Interviewer: What chemical problem does this site pose?

Designer: The target is a PadR family transcriptional regulator from Micrococcales, and the site spans helices and loops that mix charged, polar and oily side chains. Any polar group that a binder covers gives up water and needs a partner in return. Here the structures are computed, and every shift in binding is likewise a prediction, not a measurement.

Interviewer: The target's sequence is: MSRIQAQQDAQLTRAVLPLLTLTLLADEESYGYQLIERLADLGLEVTTGLMYPLLSRLERDGMVSTRMVPSTSGPPRKYFALTEDGHTTRASVRQQWQIVATAVDLATEKENTPHA

The starting binder, an antibody Fv, is: VH: EVQLLESGGGLVQPGGSLRLSCAASGFTLIDFLMSWVRQAPGKGLEWVSSIEPELGNTYYADSVKGRFTISRDNSKNTLYLQMNSLRAEDTAVYYCARRPTLSEDPEYRDAVWGQGTTVTVSS VL: QAVLTQPASLSASPGASASLTCTLRSGFRVRTYSIYWYQQKPGSPPQYLLRYVSDSIKQQGSGVPSRFSGSKDASANAGILLISGLQSEDEADYYCMITHDSRYVFGGGTKLTVL

Structure prediction before any mutation:
Amino acid sequence: MSRIQAQQDAQLTRAVLPLLTLTLLADEESYGYQLIERLADLGLEVTTGLMYPLLSRLERDGMVSTRMVPSTSGPPRKYFALTEDGHTTRASVRQQWQIVATAVDLATEKENTPHA
Amino acid sequence: EVQLLESGGGLVQPGGSLRLSCAASGFTLIDFLMSWVRQAPGKGLEWVSSIEPELGNTYYADSVKGRFTISRDNSKNTLYLQMNSLRAEDTAVYYCARRPTLSEDPEYRDAVWGQGTTVTVSS
Amino acid sequence: QAVLTQPASLSASPGASASLTCTLRSGFRVRTYSIYWYQQKPGSPPQYLLRYVSDSIKQQGSGVPSRFSGSKDASANAGILLISGLQSEDEADYYCMITHDSRYVFGGGTKLTVL
């Protein structure tokens, strides 16, 4: 984990990042650095060295497609969008995340519950 | 210990050119989103241009597109702004700035600004 | 219409609190943006104060006193910089900023006077 991500758990970040990326792309297609800024606005710092290999893997696995879009501010940018398989995978992984998140919440609630 | 130092400002006639430099010390420039921000006399802050870490994609304010070019030299740890076709409205103090992060590491946490370099465009 | 709107000026007494607002234009939801705050004194470059996303996701700039804090008012679609226990050295210009579409967007700034 780079010094930019020093307060974040590396394993937890790597575990949730694919779901977050697919979820952001389901809302709106994006280029790579735009996703980094969108994640930062959710409170998660992600380096280009972590994000771009993930995006390449998602493309290789058929979860996202790419297109080159002209840019008014410079050279064309590579935009990522979910494929049909990407939408299906996102929905499935989102459901599995909800199961995990609920389990964590329930376990934490018991930790804070008095034994009265 | 983390510092940014701008240079290259001066007086130039309309239509002229100028190159600003920003020397970075205490951190590796390629690891951060770096920006130029300017402030006209008596006015607020205006973002001018940014360059991404690593891949180096660039972004420009509409007011400077086609006239200004941001770049960096990683071997010198230095950011540049090439300004062409200068206009009176480009007169400002130009700051070099580093993006803040949510890191708890003090060397990576803060936005860092240089002292600025003044560009005056007048006939 | 400007993306970020700040009042041009604000006055408050020493020892009191000042609440500086940064209102986002309709179509921008304050909940989904980090709000960055900068202080600028005459003749000096801006200084990073803090970044606020939520009470659990926020960061104070190095050396910035804890009497500076951020919050959001969702009903007003605004970020807020609160300065408590005002001191004469807090007299300065204050800018908010967001990142949108890879661009930095600054508010017009608020001149805080401590009387």

Numbering runs sequentially along each chain, with H: for heavy, L: for light and no prefix for the target. What does H:Asp31 to Phe do?

Designer: The variant ranks lower than the start. It trades a small acid in CDR-H1 for an aromatic ring, but neither version is placed reliably on the target, so contacts cannot explain the result.

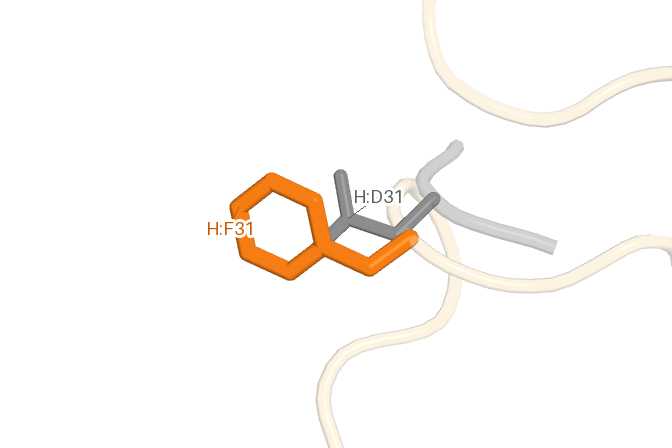
H:Asp31 to Phe, with the old side chain gray and the new one orange; target residues, blue in close-ups, are too distant to appear here. These views use one predicted model apiece and draw its polar contacts as dashes; some don't hold up in repeat predictions, and the text doesn't count them.

Interviewer: And H:Glu104 to Asn, in CDR-H3?

Designer: A predicted loss. The side chain becomes shorter and neutral, and how the antibody docks remains uncertain.

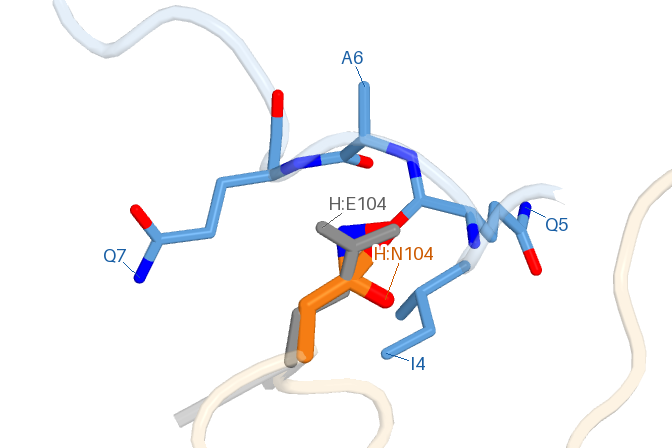
H:Glu104 to Asn, with target residues Ile4, Gln5, Ala6 and Gln7.

Interviewer: What about H:Glu107 to Leu, in the same loop?

Designer: Predicted affinity falls. A hydrocarbon replaces an acid, again without a trustworthy binding geometry to interpret.

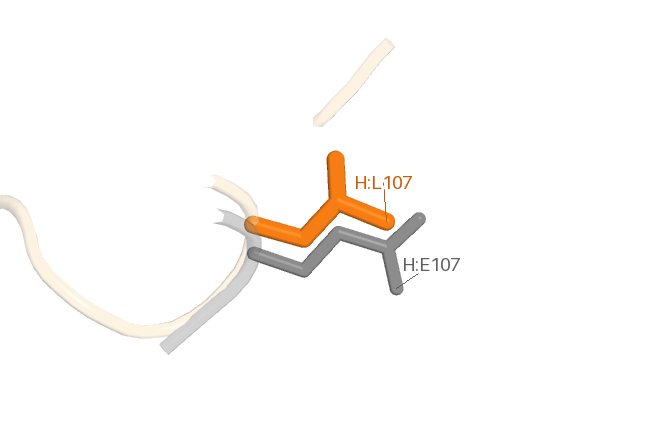
H:Glu107 to Leu, with the old binder overlaid on the new pose and no target residue near enough to draw.

Interviewer: Next door, H:Tyr108 to Glu?

Designer: That also ranks below the start. It exchanges a broad ring for a negative charge, but I cannot assign dependable contacts to either.

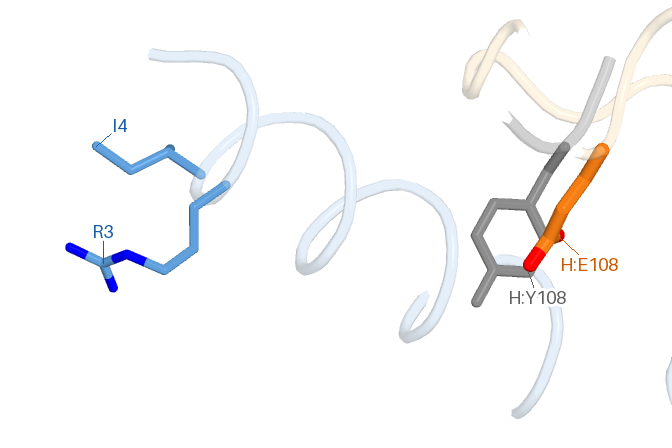
H:Tyr108 to Glu, with target residues Arg3 and Ile4.

Interviewer: How does H:Leu33 to Ile fare?

Designer: It gives a predicted loss. Only the branching of this CDR-H1 side chain changes, and the docking is too uncertain to show why that matters. The starting antibody remains the working design.

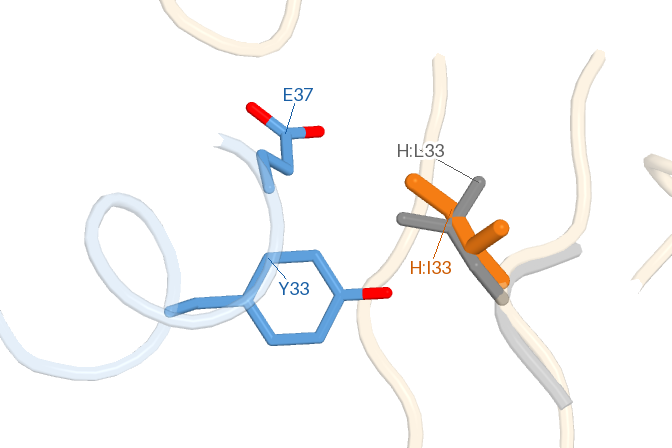
H:Leu33 to Ile, with target residues Tyr33 and Glu37.

Interviewer: What happens with H:Glu104 to Lys together with L:Thr32 to Arg?

Designer: Predicted affinity rises, and both enter the working design. There is now a credible pose. H:Lys104 rests against Gln7 and makes a backbone-to-backbone hydrogen bond with Gln5, while L:Arg32, in CDR-L1, only grazes Leu24, Asp27 and Asp41.

Both mutations make the binder more positive, which plausibly suits the site's many acids. Neither can take the credit alone. A backbone bond does not require lysine, and the Asn variant suggests that simply removing the acid at H:104 is not enough.

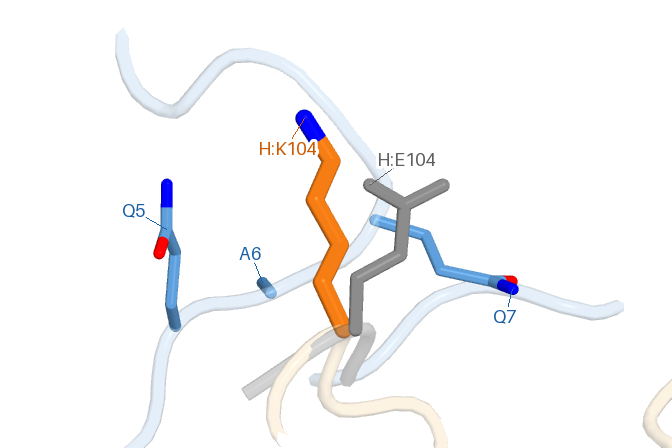
H:Glu104 to Lys, with target residues Gln5, Ala6 and Gln7.

Interviewer: From there, L:Thr99 to Arg?

Designer: A large predicted loss. The threonine, in CDR-L3, sits against Glu37; with arginine, the complex no longer has a well-defined arrangement. A nearby acid does not guarantee that a positive residue fits, and this spot may need threonine's particular shape.

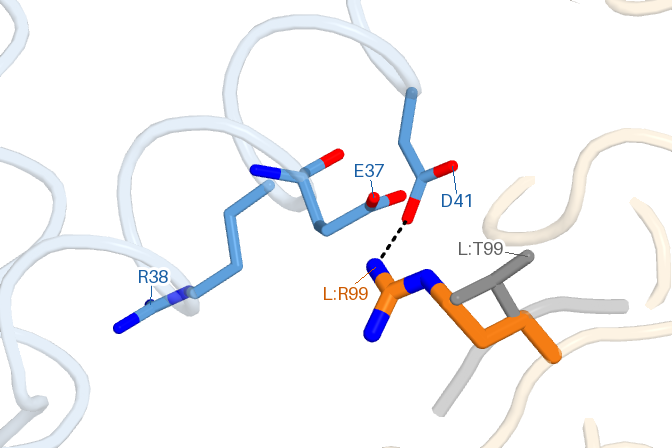
L:Thr99 to Arg, with target residues Glu37, Arg38 and Asp41.

Interviewer: What about reversing a charge with L:Lys58 to Glu?

Designer: The ranking is essentially unchanged, and the working design keeps lysine. This CDR-L2 residue only brushes Gln7, and glutamate finds no lasting partner, so the position seems peripheral. Elsewhere, H:Tyr59 gains a hydrogen bond to Arg77, while packing is lost between H:Phe32 and Ile4 and between H:Tyr60 and Ser73.

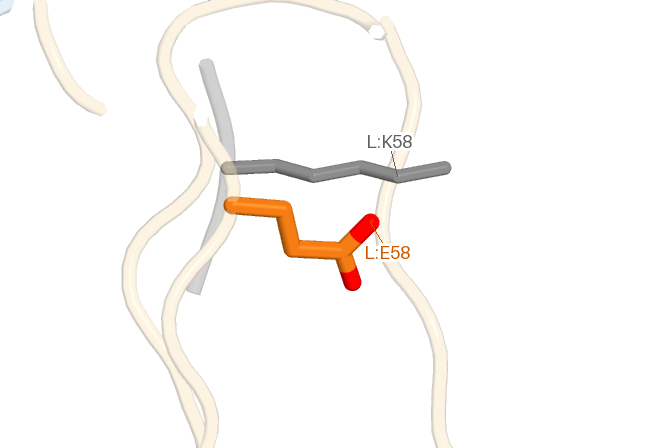
L:Lys58 to Glu, with no target residue close enough to be shown.

Interviewer: And H:Glu54 to Leu, in CDR-H2?

Designer: The modelled interface deteriorates sharply. Glutamate makes only glancing contact with Thr48, yet with leucine the docking becomes unreliable. So slight a contact does not explain so large an effect, though the position may need a polar or charged group.

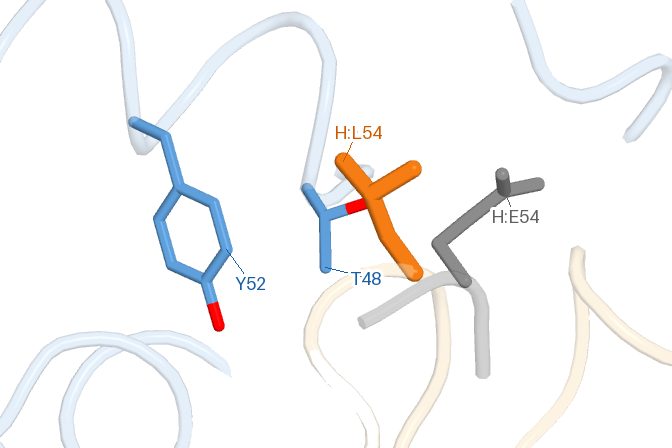
H:Glu54 to Leu, with target residues Thr48 and Tyr52.

Interviewer: What does L:Thr99 to Ser do?

Designer: It ranks far lower. Where threonine lay against Glu37, serine leaves no dependable pose, despite keeping the hydroxyl and lacking just a methyl group. Since both a larger and a smaller residue fare badly, I infer that threonine's compact, branched shape matters, either for packing or for holding the loop.

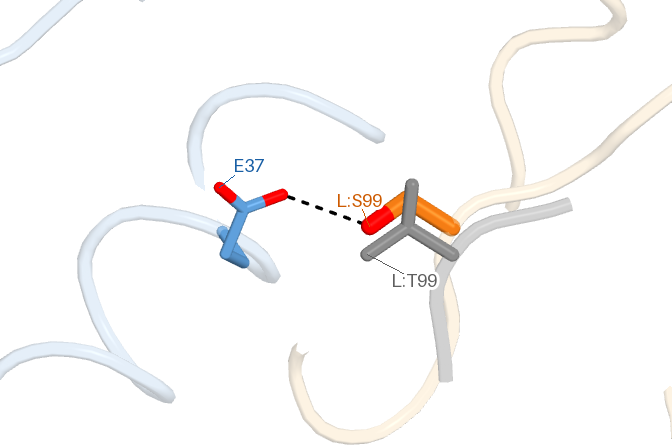
L:Thr99 to Ser, with target residue Glu37.

Interviewer: How about H:Thr101 to Phe, in CDR-H3?

Designer: A large predicted gain, and it joins the working design. Threonine hardly reaches Ile4 and Glu45, whereas phenylalanine presses against both. The ring probably fills spare space, meeting the isoleucine and perhaps the carbon stem of the glutamate.

Its neighbours engage too. H:Ser103 now lies against Ile4 and hydrogen-bonds to its backbone, and H:Lys104 gains contact with Ala6, although H:Leu102 loses its packing against Leu44.

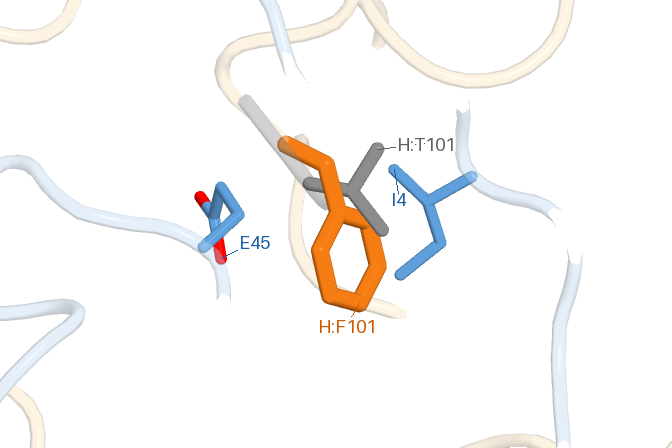
H:Thr101 to Phe, with target residues Ile4 and Glu45.

Interviewer: And L:Tyr33 to Arg, in CDR-L1?

Designer: The modelled interface improves, so this mutation is carried forward. Tyrosine only skims Asp41, but arginine forms a salt bridge with it, a likely source of the gain. Across the interface, H:Glu52 gains packing and a hydrogen bond with Tyr31, and the backbone of H:Thr58 bonds to Ser73, which may also contribute.

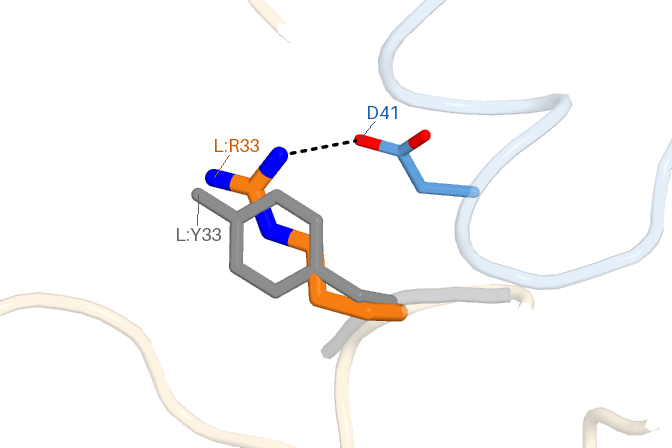
L:Tyr33 to Arg, with target residue Asp41.

Interviewer: What comes of pairing H:Asn57 to Leu with H:Leu102 to Ser?

Designer: Predicted affinity falls, and neither is kept. In CDR-H2, the new leucine retains asparagine's contact with Arg77 and adds Pro75. In CDR-H3, H:Leu102 lies against Gly43 and Glu45, and its backbone hydrogen-bonds to Glu45 and to the backbone of Gln7. Serine there holds no steady contact.

The pose also shifts. H:Phe32 loses Ile4 and H:Glu52 loses Tyr31, while H:Tyr59 settles against Tyr31 and the backbones of H:Thr58 and H:Ser103 bond to Arg77 and Thr48, respectively. I suspect that H:Leu102 anchors its loop, but the two mutations cannot be separated here.

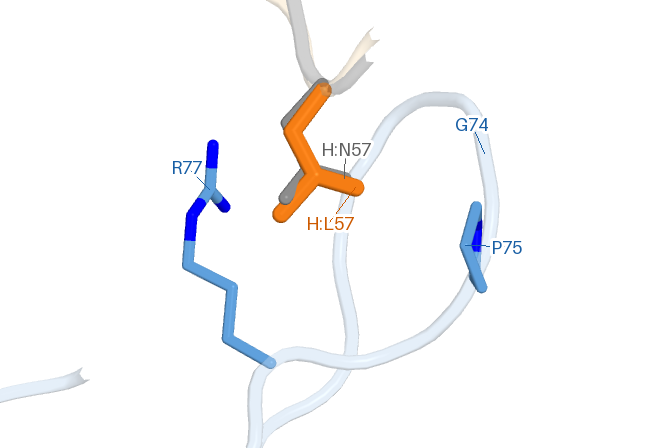
H:Asn57 to Leu, with target residues Gly74, Pro75 and Arg77.

Interviewer: What about L:Val53 to Asn, in CDR-L2?

Designer: It ranks lower, so valine stays. Valine lightly touches Asp41, Leu42 and Gly43, and asparagine makes a hydrogen bond to the backbone of Asp41. However, H:Glu52 loses its bond and packing with Tyr31, and H:Glu54 loses a hydrogen bond to Thr48. New packing of H:Pro53 with Thr48, H:Leu55 with Tyr52 and H:Tyr59 with Tyr31 apparently does not compensate. One added hydrogen bond has to be weighed against changes across the whole interface.

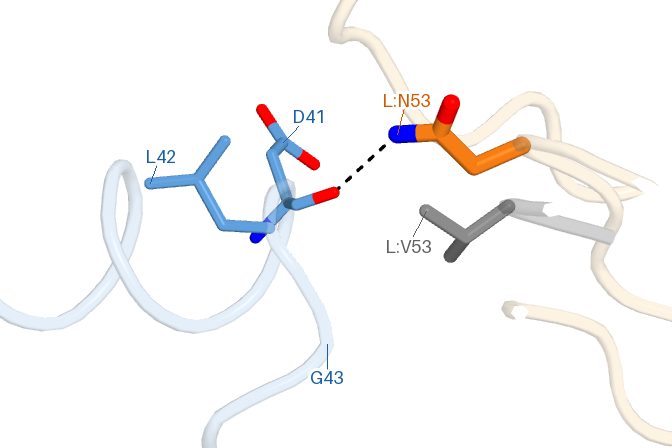
L:Val53 to Asn, with target residues Asp41, Leu42 and Gly43.

Interviewer: Which design ranks highest overall?

Designer: The one carrying H:Thr101 to Phe, H:Glu104 to Lys, L:Thr32 to Arg and L:Tyr33 to Arg. It ranks far above the start, and its interface is predicted with confidence. Its sequence is: VH: EVQLLESGGGLVQPGGSLRLSCAASGFTLIDFLMSWVRQAPGKGLEWVSSIEPELGNTYYADSVKGRFTISRDNSKNTLYLQMNSLRAEDTAVYYCARRPFLSKDPEYRDAVWGQGTTVTVSS VL: QAVLTQPASLSASPGASASLTCTLRSGFRVRRRSIYWYQQKPGSPPQYLLRYVSDSIKQQGSGVPSRFSGSKDASANAGILLISGLQSEDEADYYCMITHDSRYVFGGGTKLTVL

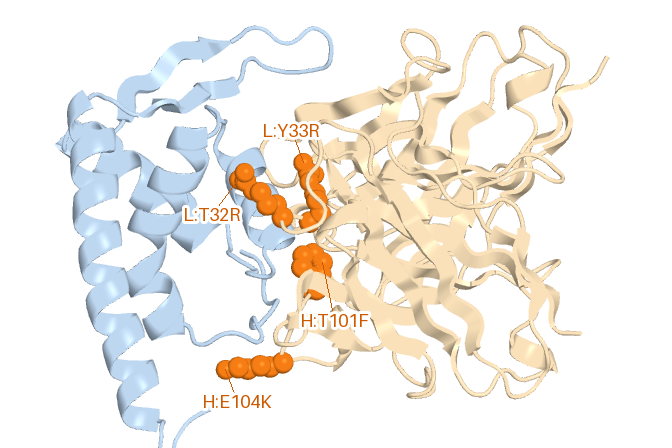
The whole final complex, with the target pale blue, the binder pale orange and the side chains that differ from the start as orange spheres.

Interviewer: So what does this target want from a binder?

Designer: The predictions favor a CDR-H3 that follows the target's N-terminal loop from Arg3 to Gln7. That means an aromatic ring at H:101, probably leucine at H:102, hydrogen bonds to the target's backbone from H:102 through H:104, and H:Tyr108 against Arg3 and Ile4.

They also favor well-placed positive charges facing the acids. L:Arg33 pairs with Asp41, H:Arg99 with Glu37 and Glu45, and the framework residue L:Arg51 with Glu45. L:Arg32 pairs with Asp27, though it sits near the like charge of Arg38. CDR-H2 supplies polar partners, with H:Glu52 bonding to Tyr31, H:Glu54 to Thr48, and H:Tyr59 to Tyr31 and Arg77. At L:99 the preference is threonine, which in the final model hydrogen-bonds to Asp41.

The predictions argue against arginine or serine at L:99, leucine at H:54 and asparagine at L:53, and more tentatively against shrinking H:Leu102. They favor adding bulk where it finds a surface to rest on, and positive charge where it can reach an acid without disturbing the surrounding fit.